# Fitting a minibinder to an HxlR-type helix-turn-helix protein

The binder covered a patch of helices, rich in arginine, together with the neighbouring strands and a proline-bearing loop. This surface belonged to a bacterial HTH hxlR-type domain-containing protein.

Target sequence: MSLGHTDVPPNTQDKIQHGSNCPSGVREVLSLVGDKWSMQIVGALCNTPIRFNELRRIIDGISQRMLTRTLRELERSGLVSRTVTPTTPPSVEYALTPFGKTLIEPVKALADWAEKNYPTMSKAQERYDKNVK

Starting sequence of the 94-residue minibinder: SERAKKLEIDLKLVEAIKKSLKEALKKLKKGDKKIVKKASWKDNFSNQIGDLRYMSLVYDDEDDDEYDDDFDDLEKALKLADKVEKKLKKLLKQ

Here is the predicted structure of the unmutated complex.
Amino acid sequence: MSLGHTDVPPNTQDKIQHGSNCPSGVREVLSLVGDKWSMQIVGALCNTPIRFNELRRIIDGISQRMLTRTLRELERSGLVSRTVTPTTPPSVEYALTPFGKTLIEPVKALADWAEKNYPTMSKAQERYDKNVK
Amino acid sequence: SERAKKLEIDLKLVEAIKKSLKEALKKLKKGDKKIVKKASWKDNFSNQIGDLRYMSLVYDDEDDDEYDDDFDDLEKALKLADKVEKKLKKLLKQ
């Protein structure tokens, strides 16, 4: 019962203060953009349109199936555009939309945090795994 | 309409991919050493195969685990192209 500033969780109070107008789909957005493949695709596309094979090579470990699924979800959400250029032969490129570009800074900030804090997190995991008795 | 234009663009893309796959399969069946020595026919078609899988997912709602990621089989890629082409033609009639 020792509650600091509120008897209600902070996120509940934030929703009450802003929540009458908050989109109900925030969890869906975070689930999509917080996906490890989505963040890496945003990073790969931040500067230039890229073809499928180049994306696959940039994003280590992604399968064709997973890249396809993730690109489709990002296009469906308006974050990525797919452009077919009528060259000979035709080519397909993926790029961030203007909306998708708004993700560049949040994604970069999270990646920077992860790079800085990975050793600390790894040590904590080792302690948890070894803290048996 | 915008939907019809998108479908027509993708149909032309599939037709071009299908033509390229048929040419590669013909050369492979002849034992053309240039194709074998280029060693990267999979890399040459990786973009096109990705495009086919993308369109299959979008237009036919198929996330087909049965296709190997290695894409060692040009005949399987051609079958996928035929399937996507048929679906696009069907959608254009609607």

All structures, and all judgments of stronger, weaker or unchanged binding, were computed rather than measured.

At the start, the binder's first helix laid Ile9, Leu13 and Ala16 over the target's Val84, Pro90 and Val92, while Asp10 paired with target Arg82. On the binder's third helix, Asn47 hydrogen-bonded to the backbone of target Phe52 and Asn53, and Tyr54 and Leu57 lay against the target helix carrying Thr68 and Arg72. In the following binder loop, Asp63 and Asp65 met target arginines.

Each round mutated the baseline, meaning the best binder so far.

## Round 1: Asn47 to Tyr, Met55 to Gln, Phe71 to Leu

The form carrying Tyr47, Gln55 and Leu71 was predicted to grip the target far less tightly than the starting design, and could not be placed reliably. Met55 had only grazed target Arg82 and Phe71 had no lasting contact, so the likeliest cause was disruption of Asn47's hydrogen bonds to the target backbone.

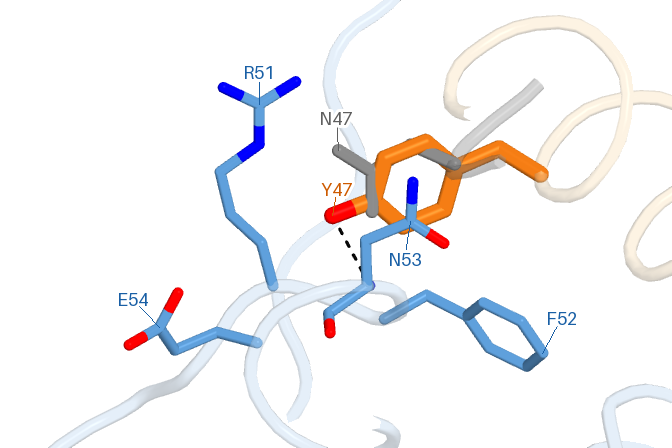
Asn47 to Tyr, with the old side chain gray, the new one orange, and target Arg51, Phe52, Asn53 and Glu54 blue. These views use one predicted model apiece and draw its polar contacts as dashes; the description keeps to bonds found in a majority of the models.

## Round 2: Asp10 to Glu, Ala16 to Lys, Leu57 to Glu

With Glu10, Lys16 and Glu57, the modelled interface bound far worse, and no convincing complex emerged. Ala16 had rested on target Pro90, and Leu57 on target Thr68, Arg69 and Arg72. Charges may have suited these packing sites poorly, although lengthening Asp10 could also have upset its salt bridge.

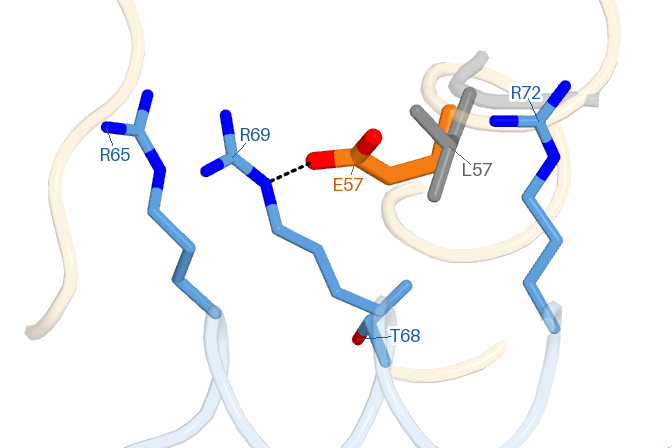
Leu57 to Glu beside target Arg65, Thr68, Arg69 and Arg72.

## Round 3: Arg53 to Pro, Asp65 to Glu

Mutating Arg53 to Pro and Asp65 to Glu severely compromised predicted affinity, leaving the binding mode uncertain. Binder Arg53 had made only glancing contact, while Asp65 had paired with target Arg65. Glutamate kept that charge, so I suspected the proline, which lacks a backbone NH and could have distorted the third helix.

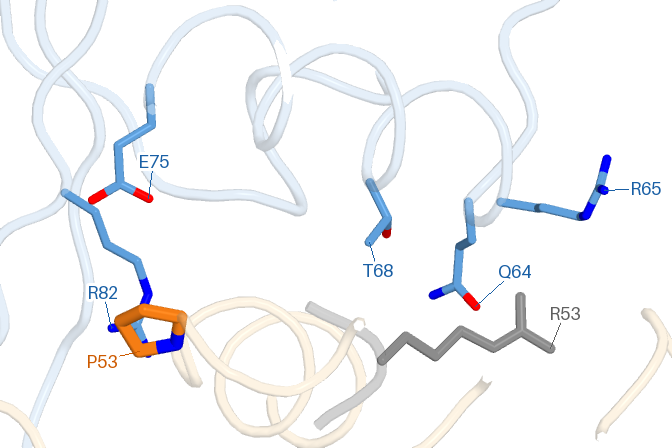
Arg53 to Pro, overlaid on the earlier design's pose, near target Gln64, Arg65 and Thr68.

## Round 4: Gly50 to Ser, Tyr54 to Lys, Asp63 to Glu

The Ser50, Lys54 and Glu63 variant was predicted to be a much weaker binder than the baseline, with no trustworthy placement. Tyr54 had nestled among target Thr68, Leu71, Arg72, Arg82 and Tyr94 and hydrogen-bonded to target Glu75, a role lysine could hardly fill. Crowding at Gly50, or disturbing Asp63's salt bridges to target Arg65 and Arg69, may have contributed.

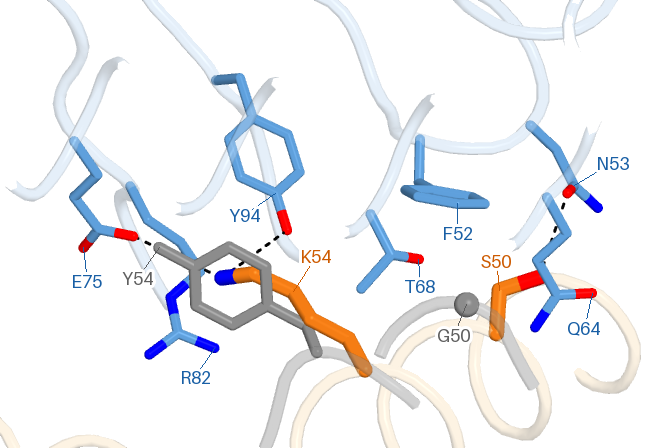
Tyr54 to Lys and Gly50 to Ser among target Phe52, Thr68, Glu75, Arg82 and Tyr94.

## Round 5: Leu57 to Gln, Asp65 to Tyr

The Gln57 and Tyr65 form was expected to grip about as tightly as the baseline, and was not kept. Leucine's packing gave way to a backbone hydrogen bond with target Arg72, which binder Val58 now also touched, perhaps in compensation. Tyr65 lost the salt bridge to target Arg65, suggesting that this pairing was dispensable.

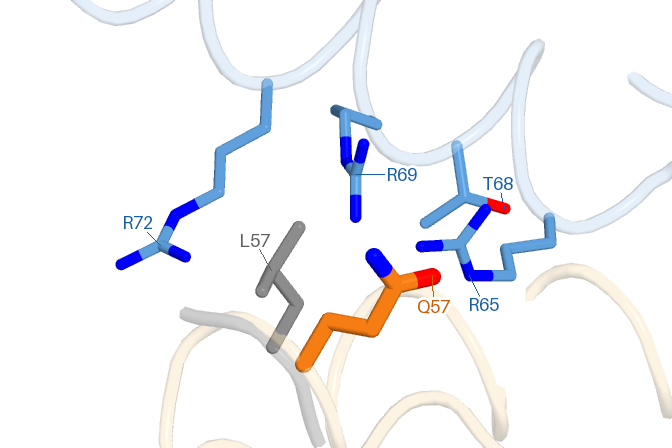
Leu57 to Gln beside target Thr68, Arg69 and Arg72.

## Round 6: Asp51 to Asn, Tyr54 to Ala, Phe71 to Val

For the Asn51, Ala54 and Val71 variant, computed binding was far worse, and the binder found no clear seat. Alanine removed the ring and hydroxyl of Tyr54, probably the main loss. Asp51, which had lain against target Val92, also lost its charge, so the causes could not be separated.

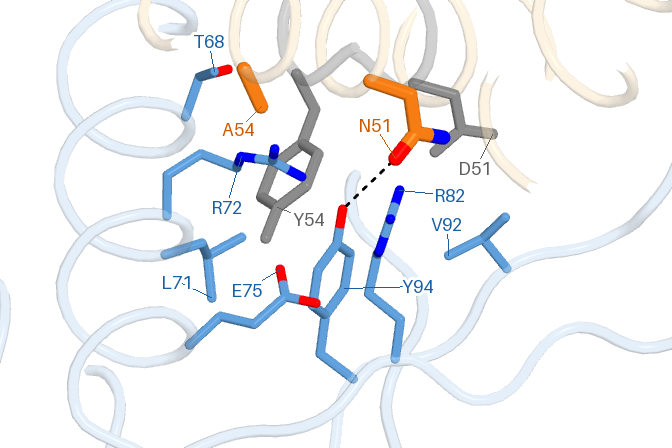
Tyr54 to Ala and Asp51 to Asn with target Leu71, Glu75, Arg82, Val92 and Tyr94.

## Round 7: Tyr54 to Lys, Asp63 to Gln

Changing Tyr54 to Lys and Asp63 to Gln sharply reduced predicted affinity, again without a dependable complex. The variant gave up both the aromatic ring and the charge facing target Arg65 and Arg69. Tyr54 was the common thread with rounds 4 and 6, though it had never been mutated alone.

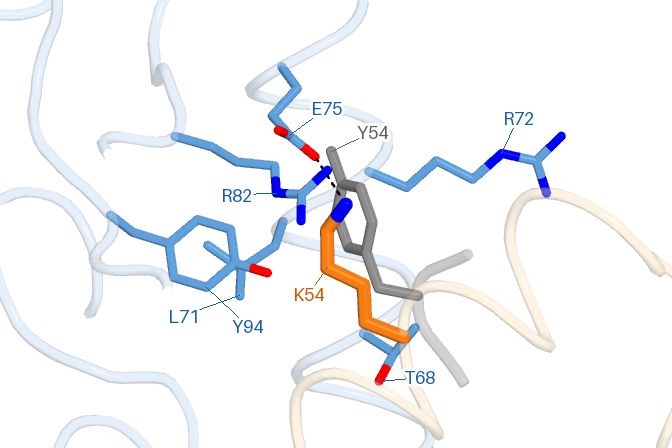
Tyr54 to Lys among target Thr68, Leu71, Arg72, Glu75, Arg82 and Tyr94.

## Round 8: Ser20 to Met, Arg53 to Met

The Met20 and Met53 variant was a stronger predicted binder and became the baseline. Met20 reached target Pro89, where serine had made no stable contact. Met53 settled against target Gln64, Arg65 and Thr68, which arginine had only brushed. Added packing, and one less positive charge beside a basic surface, were both plausible benefits.

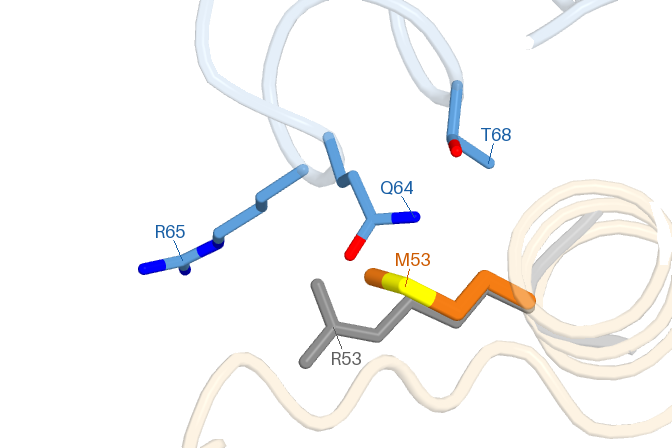
Arg53 to Met beside target Gln64, Arg65 and Thr68.

## Round 9: Val36 to Phe, Asp51 to Glu

The Phe36 and Glu51 form was modelled as gripping more tightly, and both mutations were carried forward. Asp51 had simply rested on target Val92. Longer by a methylene, Glu51 kept that contact, formed a salt bridge with target Arg82, and packed against and hydrogen-bonded to target Tyr94. Binder position 36 stayed off the interface, making glutamate the likelier contributor. Met20 meanwhile slipped off target Pro89.

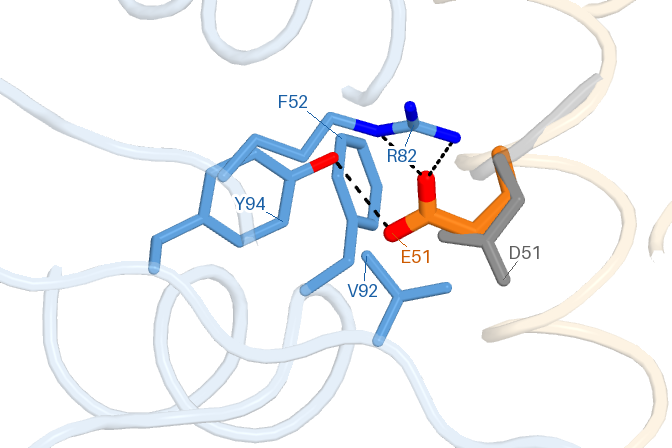
Asp51 to Glu with target Phe52, Arg82, Val92 and Tyr94.

## Round 10: Glu51 to Gln, Met53 to Val

With Gln51 and Val53, the interface was predicted to bind worse. Glutamine still hydrogen-bonded to target Arg82 and Tyr94 but could not form the salt bridge. Valine lost methionine's contacts with target Gln64 and Arg65 and merely skimmed target Thr68. Either loss could have explained the decline.

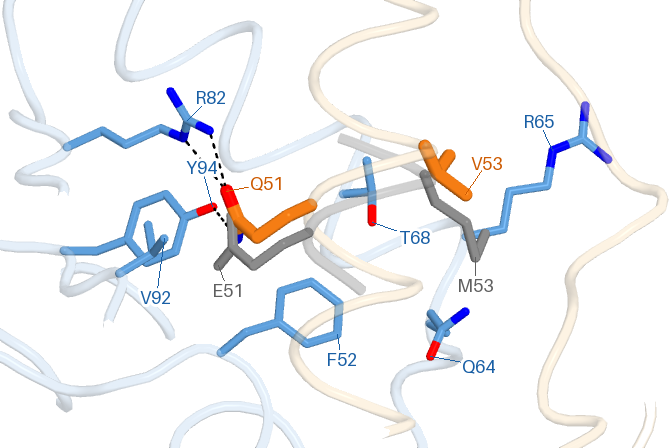
Glu51 to Gln and Met53 to Val with target Gln64, Arg65, Thr68, Arg82 and Tyr94.

## Round 11: Lys6 to Arg, Asn47 to Gln

Mutating Lys6 to Arg and Asn47 to Gln boosted predicted affinity, giving a new baseline. Lysine had made no persistent contact, whereas Arg6 paired with target Glu75, albeit close to the like charge of target Arg82. Gln47 preserved the backbone hydrogen bonds and added packing against target Phe52. Either mutation could have supplied the gain.

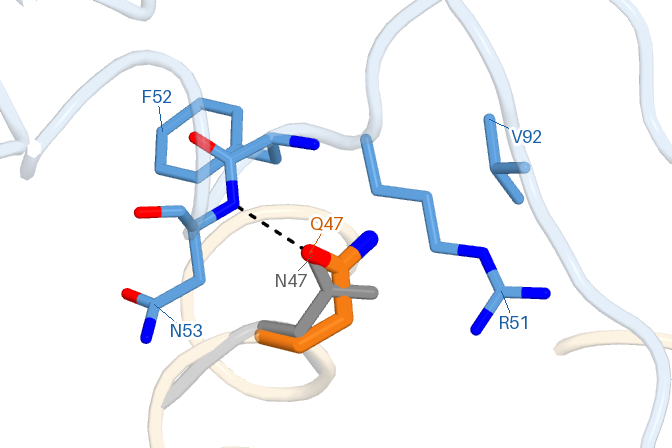
Asn47 to Gln beside target Arg51, Phe52 and Asn53.

## Round 12: Leu57 to Met, Val58 to Gln

The Met57 and Gln58 variant was computed to be a far weaker binder than the baseline. Met57 still lay on target Thr68 and Arg69, trading packing against target Arg72 for a backbone hydrogen bond. Gln58, like valine, scarcely reached that arginine. These modest changes did not explain so large a drop.

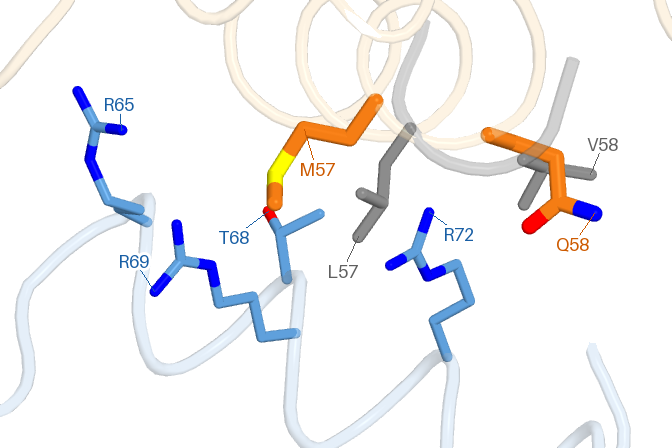
Leu57 to Met and Val58 to Gln near target Thr68, Arg69 and Arg72.

## Round 13: Arg6 to Glu, Asp43 to Leu, Glu51 to Leu

The Glu6, Leu43 and Leu51 form was predicted to grip far less tightly, and its position was unresolved. The replaced residues had formed salt bridges with target Glu75, Arg57 and Arg82, respectively. Reversing one charge and removing the others probably dismantled much of the electrostatic match.

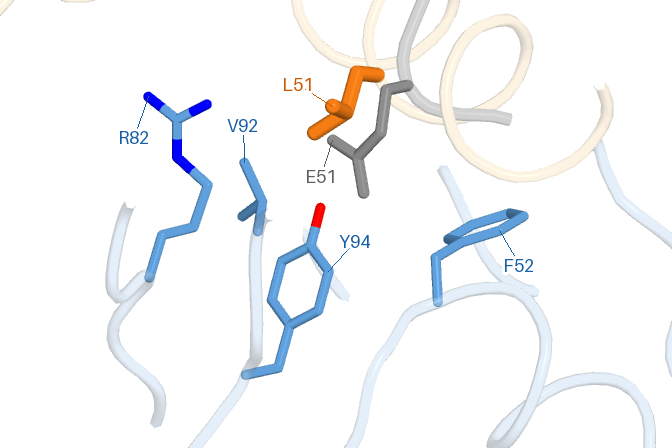
Glu51 to Leu with target Phe52, Arg82, Val92 and Tyr94.

## Round 14: Ser46 to Gly, Gln47 to Asn, Asp65 to Glu

For the Gly46, Asn47 and Glu65 variant, the modelled interface bound better, and it became the baseline. Local contacts gave little reason: Gly46 lost serine's hydrogen bonds to target Asn53 and Arg56, Asn47 kept the backbone bonds with less packing, and Glu65 lost a faint contact with target Arg65.

Elsewhere, however, binder Met20 regained target Pro89, and binder Glu66 engaged target Ser63 and the backbone of target Gln64. The benefit may have come from a subtle reseating of the binder.

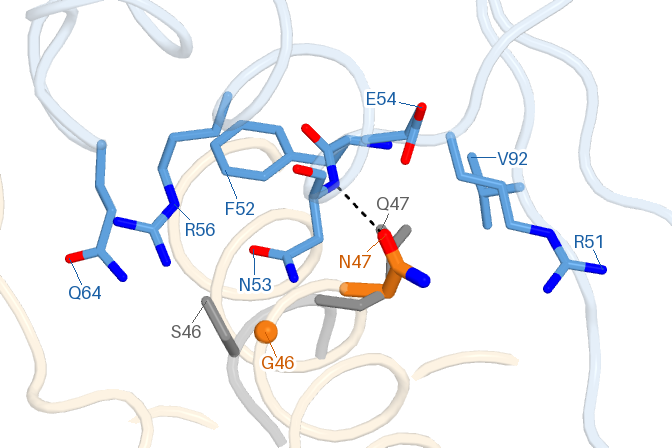
Gln47 to Asn and Ser46 to Gly near target Arg51, Phe52, Asn53 and Arg56.

## Round 15: Leu13 to Gln, Asn47 to Asp, Gly50 to Glu

Introducing Gln13, Asp47 and Glu50 badly compromised computed affinity, and no credible arrangement remained. Leu13 had covered a nonpolar target patch, Asn47 had offered an amide donor that aspartate lacks, and Gly50 had sat near target Phe52 and Thr68, possibly with little spare room. Any of these mutations could have hurt.

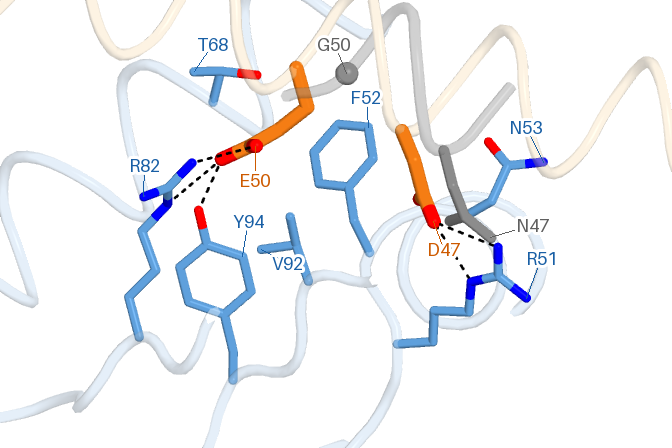
Asn47 to Asp and Gly50 to Glu with target Arg51, Phe52, Asn53 and Thr68.

## Round 16: Leu13 to Gln, Gly46 to Tyr

The Gln13 and Tyr46 variant was a weaker predicted binder than the baseline. Gln13 stayed on target Pro90 and hydrogen-bonded to target Arg82, but lost target Val84 and Val92. Tyr46 leaned on target Asn53, which glycine had hardly touched, while binder Met20 left target Pro89. The new contacts apparently did not repay the lost hydrophobic packing.

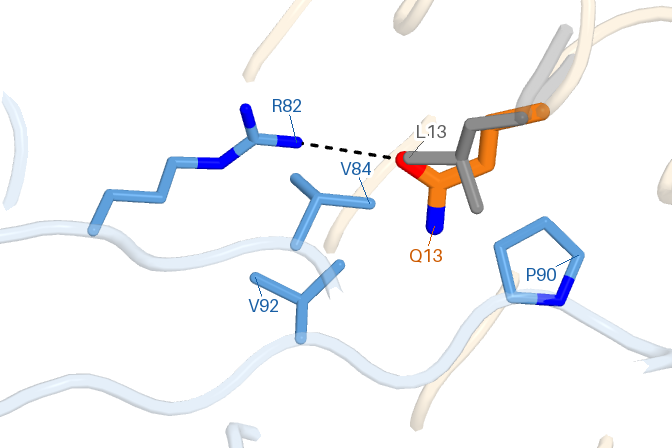
Leu13 to Gln among target Arg82, Val84, Pro90 and Val92.

## Round 17: Asn47 to Tyr, Tyr67 to His

The Tyr47 and His67 form was expected to grip much less tightly. Tyr47 reached target Ser91 and Val92, hydrogen-bonding to the latter's backbone, but abandoned the backbone of target Phe52 and Asn53. His67 lost a backbone hydrogen bond with target Gln64. As in round 1, a bulky ring seemed a poor substitute for the amide.

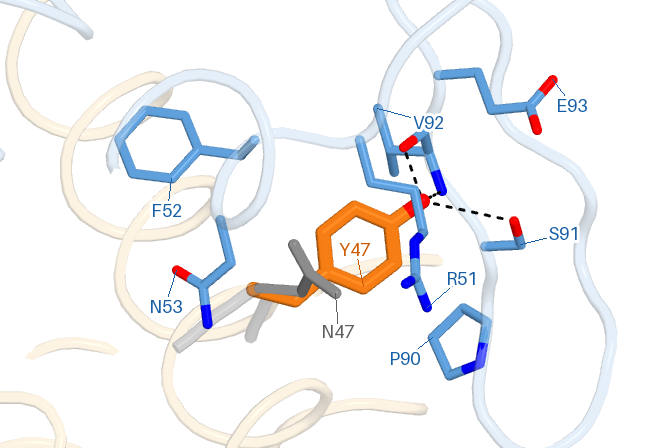
Asn47 to Tyr with target Arg51, Phe52, Asn53, Ser91 and Val92.

## Round 18: Glu51 to Met, Asp69 to Glu

With Met51 and Glu69, predicted binding was far worse. Methionine touched target Ser91 and Val92 but forfeited the polar bonds to target Arg82 and Tyr94. Glu69 exchanged a salt bridge with target Arg56 for a hydrogen bond to target Ser63, and binder Glu66 lost its hold on target Ser63 and Gln64. Both sites may have mattered.

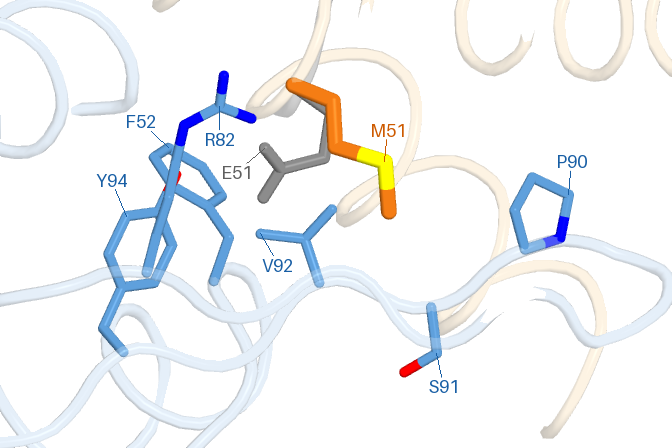
Glu51 to Met beside target Arg82, Ser91, Val92 and Tyr94.

## Round 19: Asn47 to Asp, Glu51 to Tyr

Mutating Asn47 to Asp and Glu51 to Tyr greatly lowered modelled affinity. Asp47 gained a salt bridge to target Arg51 but lost the bond to the backbone of target Phe52. Tyr51 lay against target Phe52, Ser91 and Val92, giving up target Arg82 and Tyr94. Again, new contacts seemed unable to replace specific polar ones.

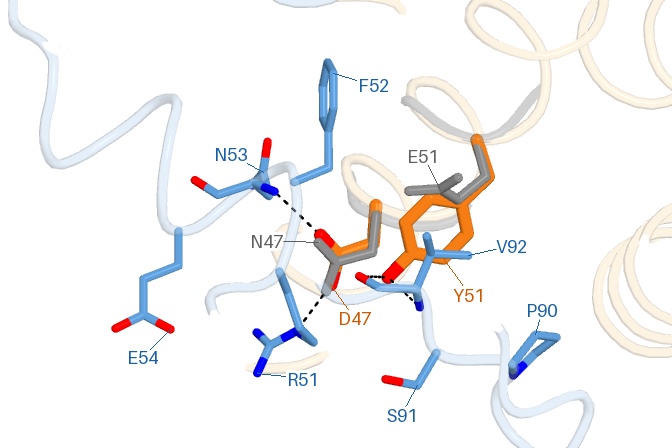
Glu51 to Tyr and Asn47 to Asp with target Arg51, Phe52, Asn53, Ser91 and Val92.

## The resulting design

The best design came from round 14 and was predicted to bind far better than the start. It carried Lys6 to Arg, Ser20 to Met, Val36 to Phe, Ser46 to Gly, Asp51 to Glu, Arg53 to Met and Asp65 to Glu, with position 47 back at asparagine.

Final sequence: SERAKRLEIDLKLVEAIKKMLKEALKKLKKGDKKIFKKASWKDNFGNQIGELMYMSLVYDDEDDEEYDDDFDDLEKALKLADKVEKKLKKLLKQ

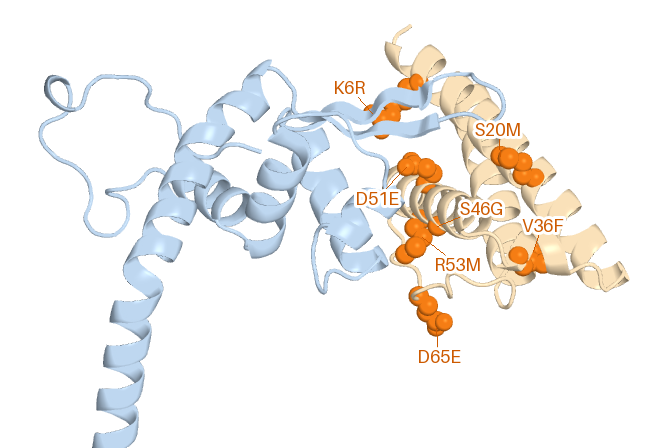
The final complex, with the target pale blue, the binder pale orange, and side chains differing from the start as orange spheres.

## What this target wanted

Mutations always came in groups, so these preferences were inferences. On the binder's third helix, the predictions favored an amide at 47 for the backbone of target Phe52 and Asn53, glutamate at 51 to reach target Arg82 and Tyr94, and tyrosine at 54 for broad packing and a hydrogen bond to target Glu75. Methionine suited binder position 53 and leucine 57, although glutamine at 57 was tolerated in one pairing.

On the first helix, they favored nonpolar side chains at 9, 13, 16 and 20 over target Val84, Pro89, Pro90 and Val92, with arginine at 6 facing target Glu75. Acids at binder positions 10, 43, 63 and 69 complemented the target's arginines, whereas the salt bridge from binder position 65 appeared optional.

The predictions argued against proline within the binder's third helix, replacing its Tyr54, enlarging its Gly50, putting tyrosine or aspartate at 47, and trading the charge at 51 for a neutral side chain, even one that found new contacts.